Client: The target is bacterial endonuclease III: MAKDKKSRLILNRLSKRYPNAASELNFKNSYQLVISAILSAQCTDKMVNRVTPQLFRKFPSFSALSKAPLKDIERIITPINYYRTKAKNIKRLSQIVTKELSGRLPKDFEGMVSLPGVGRKTANVVLGELGISKTLPVDTHVFRVARRLGLSSGKRPEDVEEDLKGIFPPSQWRKVHHSFILHGRYLCKAKNPKCGDCPLTDLCPNGTPKNGTPKN

The starting minibinder is: QLAEFLEDYSAEELEYWYESAKNRLNKEGTDADFDDFLGIGDFDDDDLKYYMEQLKKELEEYKEE

The predicted pose of the binder on its target:
């Protein structure tokens, strides 16, 4: 099947299965978004969402978090993997934003990645969610799904990102990102993928009949 | 806990993550873009050692049937 026809069918079917595909992190503004994104590294969105209501209630802004005693932050986010390092990073980030950036996040990639705890993926997640840039962040779910579907043979996240951007127009990148995450998280799992329930079996090089596992 | 996060990942993924962290800890190479992909770019040596221990534990469970 031609790659452009295959890619359209994939996105159409995933859009039908996930018509409201969006971030599963709970946030109300750019402050909450960047903090939640930092906390989510090596951690489930579900666990982050359990912690952030209390965190944001007690420290509702960069200014508030910048002044917070480190131990108070740590106590609230204790269930988060690597909470000591993450607490230091979100406090330092909040101090930088408050003192040097007039309380506002940078609007470009270079500014974002200069912040503690913010790398390429997190910067692109934030800039994309805020509508500042069209981005297609590649996390472990997007990486796995894109490779399993044969949309990329890239061995590195940046190669997969470039391949997906060459396949889908920028107007679709947000939907590709969120729907591939949901597909990878809930159906096309790394361990024991649910290929028997997969709407993409006929399009997938690794498609296997019911109760099968993908070849890889 | 980290083990609950890791249990959904394949042995191939966990092995690659382990080797990348090991190379960085031993100063035998830094893959900053890959570390960022994993969300471990700001890990210090203690974080990396703990991460590697948890990866190894999860990989040992793959050896059991």
């Amino acid at each position: 099947m031609a790659k452009d026809k295959k890619s359209r069918l994939i996105l159409n079917r995933l859009s039908k299965r996930y018509p409201n595909a969006a971030s599963e992190l709970n946030f109300k503004n750019s402050y909450q978004l960047v903090i939640s994104a930092i906390l989510s590294a090596q951690c489930t969105d579900k666990m982050v969402n359990r912690v952030t209501p209390q965190l944001f209630r007690k420290f509702p802004s960069f200014s508030a978090l910048s002044k917070a005693p480190l131990k108070d932050i740590e106590r609230i986010i204790t269930p988060i993997n690597y909470y000591r390092t993450k607490a230091k990073n979100i406090k330092r980030l909040s101090q930088i934003v408050t003192k040097e950036l007039s309380g506002r996040l940078p609007k470009d990639f270079e500014g974002m990645v200069s912040l503690p705890g913010v790398g390429r993926k997190t910067a692109n997640v934030v800039l994309g969610e805020l509508g500042i840039s069209k981005t297609l962040p590649v996390d472990t779910h997007v990486f796995r799904v894109a490779r399993r579907l044969g949309l990329s043979s890239g061995k590195r996240p940046e190669d997969v990102e470039e391949d997906l951007k060459g396949i889908f127009p920028p107007s679709q990148w947000r939907k590709v990102h969120h729907s591939f995450i949901l597909h990878g998280r809930y159906l096309c799992k790394a361990k024991n993928p649910k290929c028997g329930d997969c709407p993409l079996t006929d399009l997938c090089p690794n498609g296997t009949p019911k109760n099968g596992t993908p070849k890889n | 806990q980290l083990a609950e996060f890791l249990e959904d990942y394949s042995a191939e993924e966990l092995e690659y993550w382990y080797e990348s962290a090991k190379n960085r800890l031993n100063k035998e190479g830094t893959d900053a873009d890959f570390d960022d992909f994993l969300g471990i770019g700001d890990f210090d040596d203690d974080d990396l050692k703990y991460y590697m221990e948890q990866l190894k534990k999860e990989l040992e469970e793959y050896k059991e049937e």

Consultant: Every structure here, and every gain, loss or tie in binding, is a computational estimate rather than a measurement.

Client: What happens with E7M, Y9F and D42E? The binder's Glu7 grazes the target's Lys191, Tyr9 hydrogen-bonds to target Thr140, and Asp42 to target Asn89 and the Gly117 backbone.

Consultant: Predicted binding is weaker, so the starting design remains the incumbent. No reliable pose emerges. Removing a hydroxyl or lengthening the acid could disrupt those bonds, but that is conjecture.

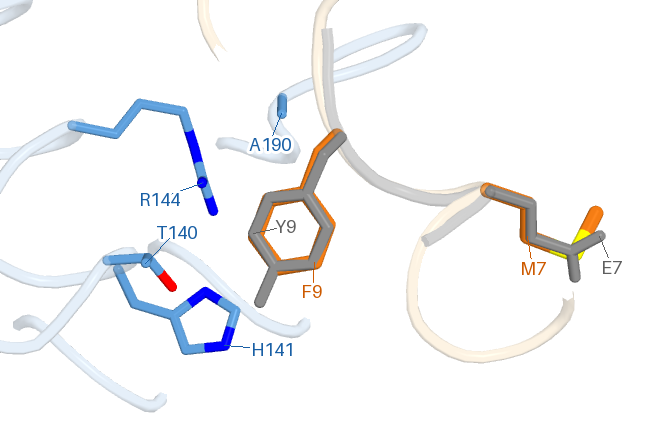
Y9F and E7M near target Thr140 and Arg144, with old side chains gray, new ones orange and target residues blue. The close-ups each come from a single predicted structure, whose polar contacts are dashed; the text counts only contacts that most of the models share.

Client: And Y9V, E13M and L38I? Besides Tyr9's bond, these involve Glu13's salt bridge to target Arg144 and Leu38's backbone bond to target Gln42.

Consultant: Predicted binding is much stronger, making this variant the incumbent. The pose shifts: Val9 rests on Thr140, Met13 against target Thr140, Phe143 and Pro157, and Ile38 against Gln42. Binder Asp8 and Ser10 now engage Arg144. Methionine plausibly suits that largely nonpolar patch, though no mutation is tested alone.

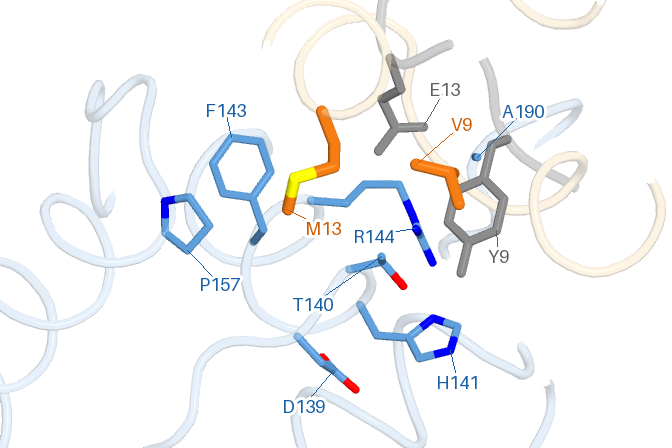
Y9V and E13M beside target Thr140, Phe143, Arg144 and Pro157.

Client: What about F5M, D36Q and F43N? Phe5 covers the target's Gln42, Cys43 and Thr44, Asp36 meets its Arg120, and Phe43 its Tyr82.

Consultant: They weaken predicted binding. Met5 keeps only Gln42, Gln36 merely brushes that residue, and Asn43 has no lasting partner. Losing two aromatic rings probably leaves less surface buried.

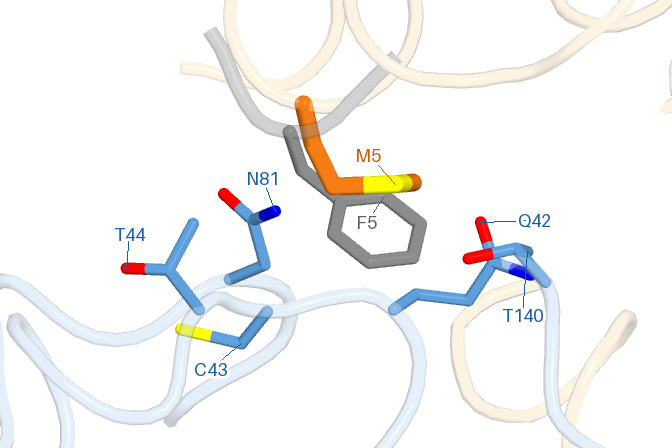
F5M near target Gln42, Cys43 and Thr44.

Client: Suppose Phe5 changes through F5Y, alongside E7K and S10N? Glu7 skims target Ala190 and Lys191, while Ser10 touches target Arg144.

Consultant: Predicted binding is essentially unchanged, and the incumbent stays. Tyr5 retains target Gln42 and Cys43, Lys7 remains peripheral, and Asn10 adds a bond to the target's Asn216 backbone. Keeping a ring at 5 may preserve the fit.

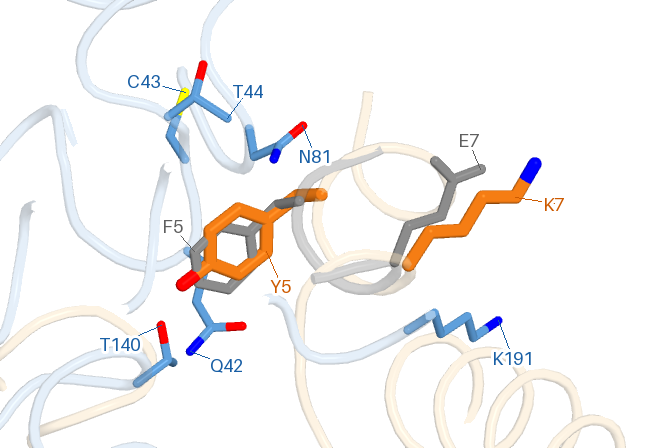
F5Y and E7K with target Gln42, Cys43, Thr44 and Lys191.

Client: How do S10D, E12Q and W17H fare? Ser10 lies against the target's Arg144, Glu12 against its Arg147, and Trp17 against its Gln42 and Thr140.

Consultant: The variant has weaker predicted binding. Asp10 keeps Arg144 and Gln12 adds target Phe143 and Lys155, but His17 hardly reaches Gln42. Removing a negative charge beside Arg147 may contribute.

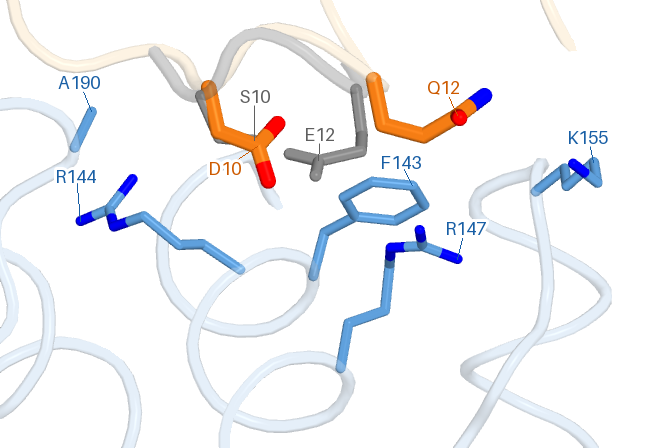
E12Q and S10D among target Phe143, Arg144, Arg147 and Lys155.

Client: And L2V, E12Y and E65Y? Leu2 contacts target Tyr82 and bonds through its backbone to target Asn81. Glu12 meets Arg147, and Glu65 has no regular partner.

Consultant: Predicted binding comes out weaker. Val2 touches only Asn81, without the bond. Tyr12 spreads over the target's Phe143, Arg147 and Lys155, and Tyr65 reaches its Lys191 and Asn192, but binder Met13 loses target Thr140. The new contacts apparently fail to offset the losses.

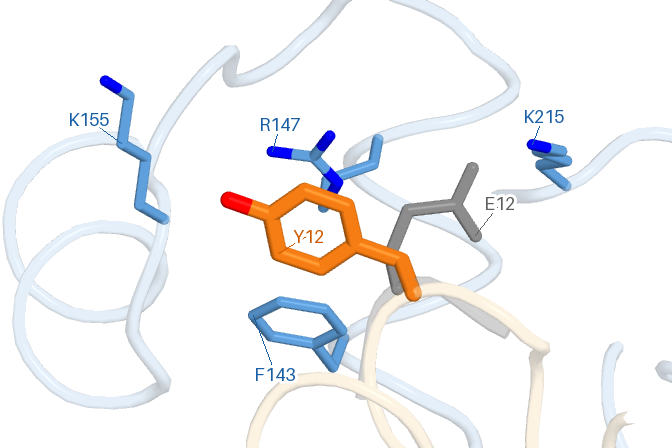
E12Y with target Phe143, Arg147, Lys155 and Lys215.

Client: What of Q1N, F5Y and W17M? Gln1 brushes target Pro79 and Asn81, Phe5 spans target Gln42 to Thr44, and Trp17 leans on Gln42 and Thr140.

Consultant: Stronger predicted binding makes this the new incumbent. Asn1 bonds through its backbone to Asn81, Tyr5 holds Gln42 and Cys43, and Met17 makes only faint contact. Binder Glu12 also gains a salt bridge to target Arg147. F5Y appeared in the earlier tie, so the other mutations may matter more.

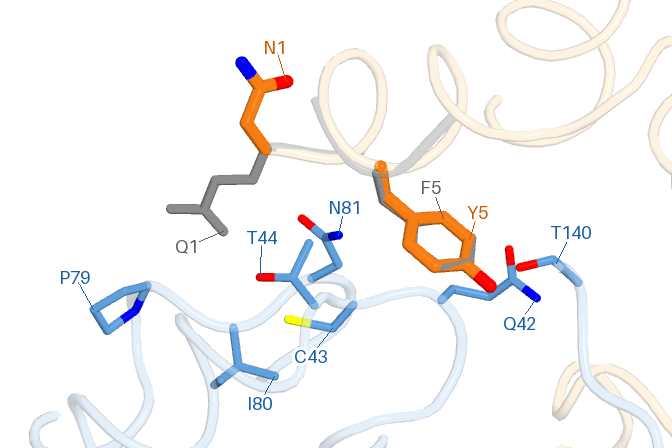
F5Y and Q1N near target Gln42, Cys43, Pro79 and Asn81.

Client: How about Y5R, L6F and E58D? Tyr5 sits on target Gln42 and Cys43, Leu6 skims Gln42, and Glu58 pairs with target Lys191.

Consultant: Predicted binding is far weaker, with no trustworthy pose to inspect. Losing the ring, adding bulk beside it or shortening the salt-bridging acid could each be responsible.

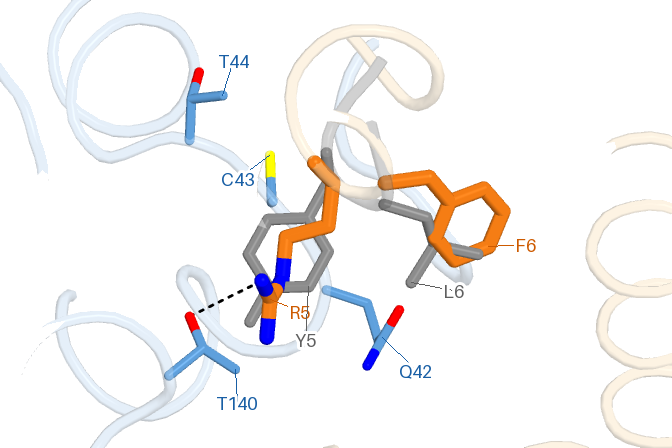
Y5R and L6F by target Gln42, Cys43, Thr44 and Thr140.

Client: Take M13S, M17F and D47A. Met13 covers the target's Thr140, Phe143 and Pro157, and Met17 grazes its Gln42 and Thr140. Asp47 touches target Tyr82 and hydrogen-bonds to Thr85.

Consultant: Together they make predicted binding much weaker. Phe17 settles on Thr140, but Ser13 scarcely reaches Phe143, Ala47 loses its partners, and binder Glu12's salt bridge disappears. Serine is probably too small and polar to replace methionine here.

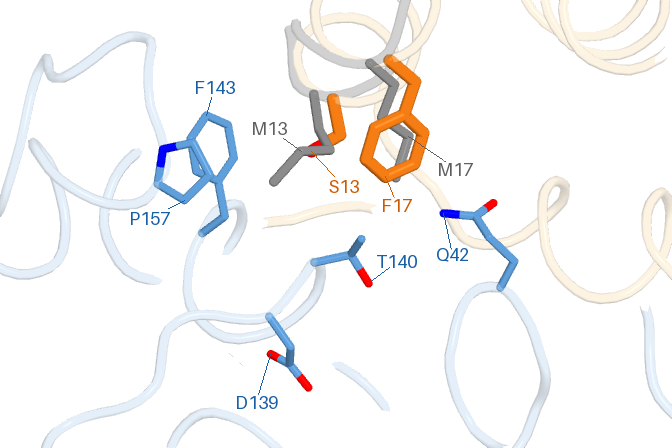
M13S and M17F facing target Thr140, Phe143 and Pro157.

Client: What if D47A comes with Y62Q and E65K? Asp47 bonds to target Thr85, Tyr62 lies along target Lys191, and Glu65 brushes target Lys215.

Consultant: Predicted binding weakens sharply. Ala47 touches target Tyr82 but cannot bond to Thr85. Gln62 keeps Lys191, while Lys65 brings a like charge close to it. Repulsion and the missing bond are both plausible costs.

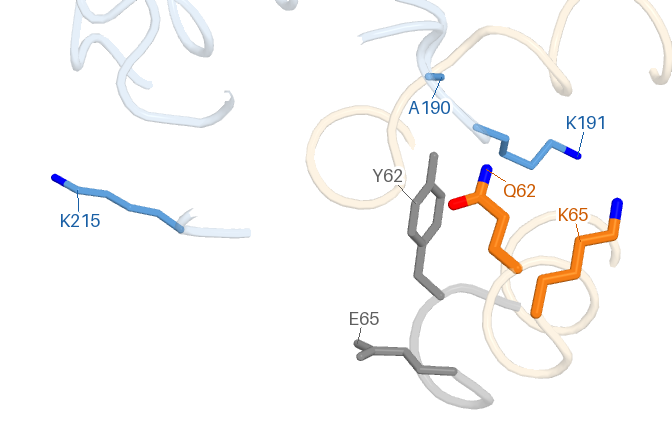
Y62Q and E65K near target Ala190, Lys191 and Lys215.

Client: And Y5T, D8R and D42F? Tyr5 contacts target Gln42 and Cys43. Asp8 bonds to target Arg144 and Ala190, and Asp42 to target Asn89 and Gly117.

Consultant: The result is much weaker predicted binding. The pose moves, Thr5 and Arg8 lose steady contact, and Phe42 lies against target Ala41, Thr85 and Lys86. Phenylalanine cannot replace aspartate's hydrogen bonds, and arginine likely suits the basic surroundings of position 8 poorly.

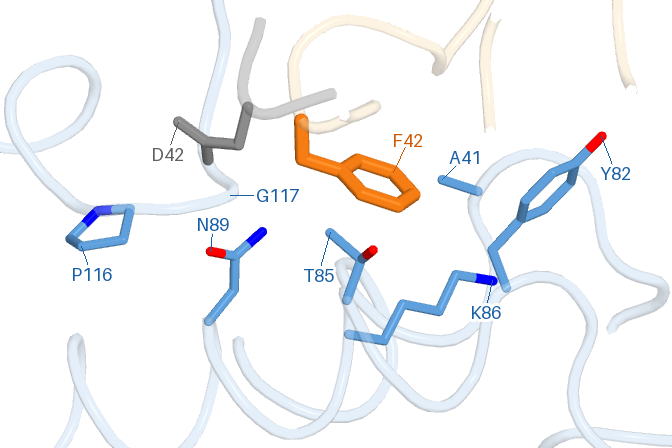
D42F among target Ala41, Thr85, Lys86, Asn89 and Gly117.

Client: What do S10F, D36L and E65R do? Ser10 adjoins the target's Arg144, Asp36 its Gly119, and Glu65 just reaches its Lys215.

Consultant: Predicted binding is considerably weaker, and the binder cannot be placed reliably. Crowding at 10, or losing two acids against a basic surface, might explain it.

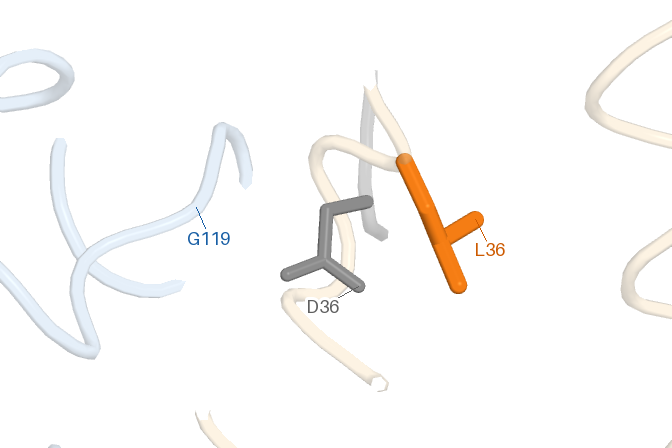
D36L beside target Gly119, with the variant laid onto the earlier design's pose.

Client: How about E7Y, Y51I and Y62F? Glu7 skims target Ala190 and Lys191, Tyr51 hydrogen-bonds to target Gln42, and Tyr62 flanks Lys191.

Consultant: This variant's predicted binding is far weaker. Tyr7 and Phe62 both contact Lys191, while Ile51 meets target Tyr82 instead of Gln42. The lost hydrogen bond is a reasonable suspect, though it is not isolated.

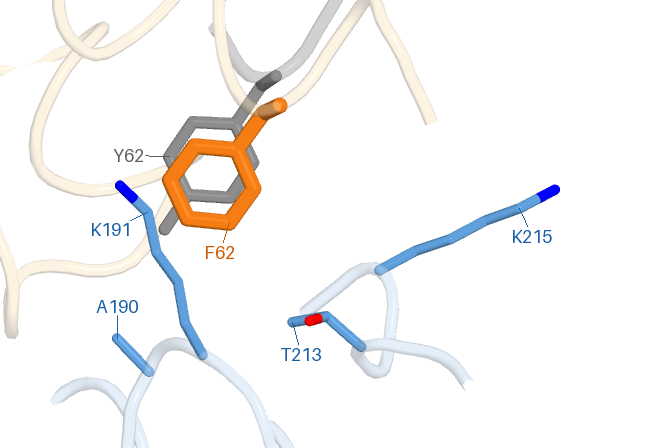
Y62F near target Ala190, Lys191 and Lys215.

Client: And D8E, E12K and Y62M? Asp8 bonds to the target's Arg144 and Ala190, Glu12 forms a salt bridge with its Arg147, and Tyr62 rests on its Lys191.

Consultant: Much weaker binding is predicted. Glu8 keeps the backbone bond to Arg144 and touches target His141, but loses Ala190. Met62 retains Lys191, while Lys12 only grazes target Lys215 and Asn216. Reversing the charge facing Arg147 probably hurts.

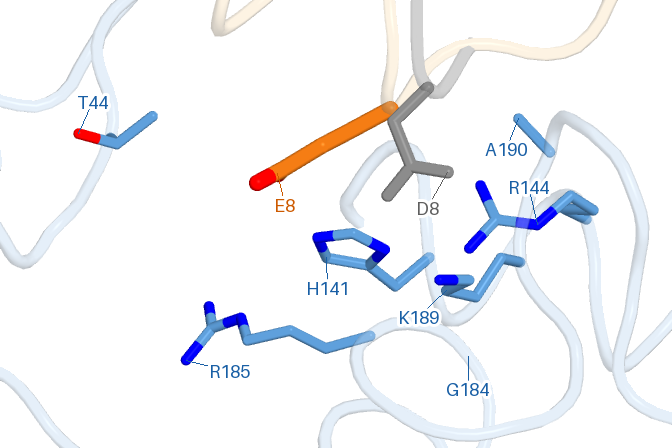
D8E with target His141, Arg144 and Ala190.

Client: What about Y5N, S10D and F43H? Tyr5 lies on the target's Gln42 and Cys43, Ser10 on its Arg144, and Phe43 on its Tyr82.

Consultant: Predicted binding becomes markedly weaker. Asn5 keeps both neighbors and bonds to the Gln42 backbone, and Asp10 stays on Arg144. However, His43 leaves Tyr82, and binder Tyr51 loses its bond to Gln42. Smaller polar residues seem poor substitutes for those two rings.

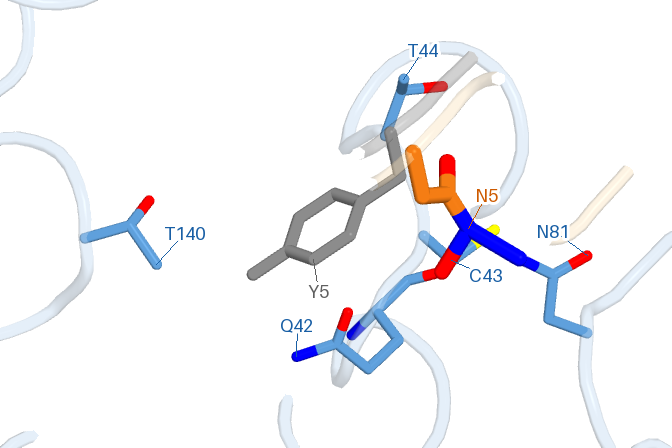
Y5N beside target Gln42, Cys43 and Thr44.

Client: And D8H, D36P and Y51R? Asp8 bonds to target Arg144 and Ala190, Asp36 touches target Gly119, and Tyr51 bonds to target Gln42.

Consultant: They leave predicted binding far weaker. His8 keeps only the backbone bond to Arg144, Pro36 makes a backbone bond with target Lys121, and Arg51 trades Gln42 for target Tyr82. Binder Glu12's salt bridge also goes. The lost side-chain bonds and more positive charge may both count.

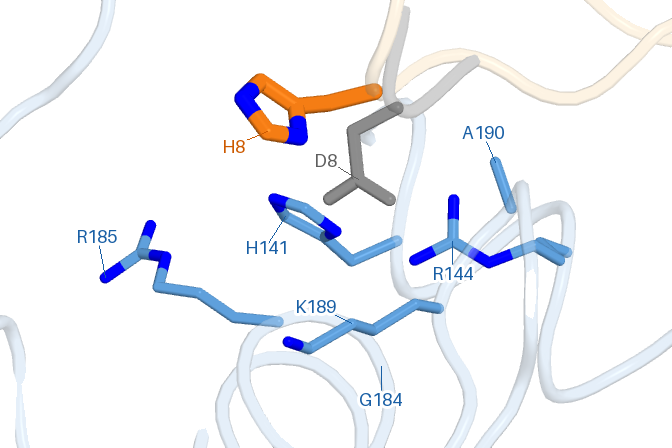
D8H near target His141, Arg144 and Ala190.

Client: Which design is best overall?

Consultant: The incumbent carrying Y9V, E13M, L38I, Q1N, F5Y and W17M, whose predicted binding is much stronger than the starting design's: NLAEYLEDVSAEMLEYMYESAKNRLNKEGTDADFDDFIGIGDFDDDDLKYYMEQLKKELEEYKEE

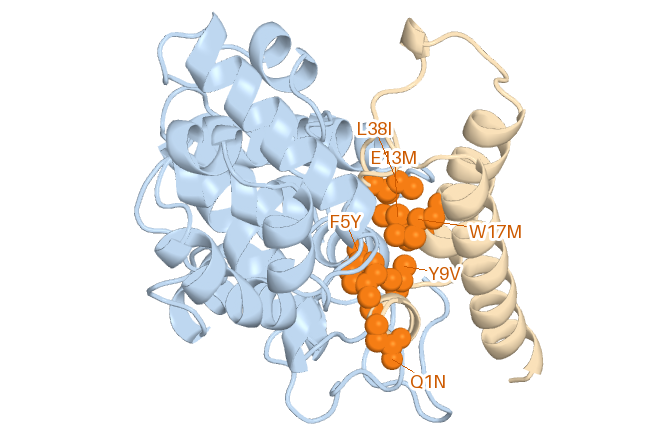
The final complex, target pale blue and binder pale orange, with side chains that differ from the start as orange spheres.

Client: What does this target want from a binder?

Consultant: Since mutations came in groups, individual preferences are inferences. The predictions favor a long nonpolar side chain at binder position 13, covering the target's Thr140, Phe143 and Pro157, with a compact valine at 9. They favor rings at 5, against target Gln42 and Cys43, and at 43, against target Tyr82, plus a tyrosine at 51 bonding to Gln42.

Around these, the favored design uses acids: Asp8 bonds to the target's Ala190 backbone, Asp42 to its Asn89 and Gly117, and Asp47 to its Thr85. Glu12 pairs with target Arg147, Asp35 with target Arg120, and Glu58 and Glu61 with target Lys191.

The predictions argue against shrinking the residue at 13, removing those rings or hydrogen bonds, or placing positive charges at 8, 12 or 65, near the target's arginines and lysines.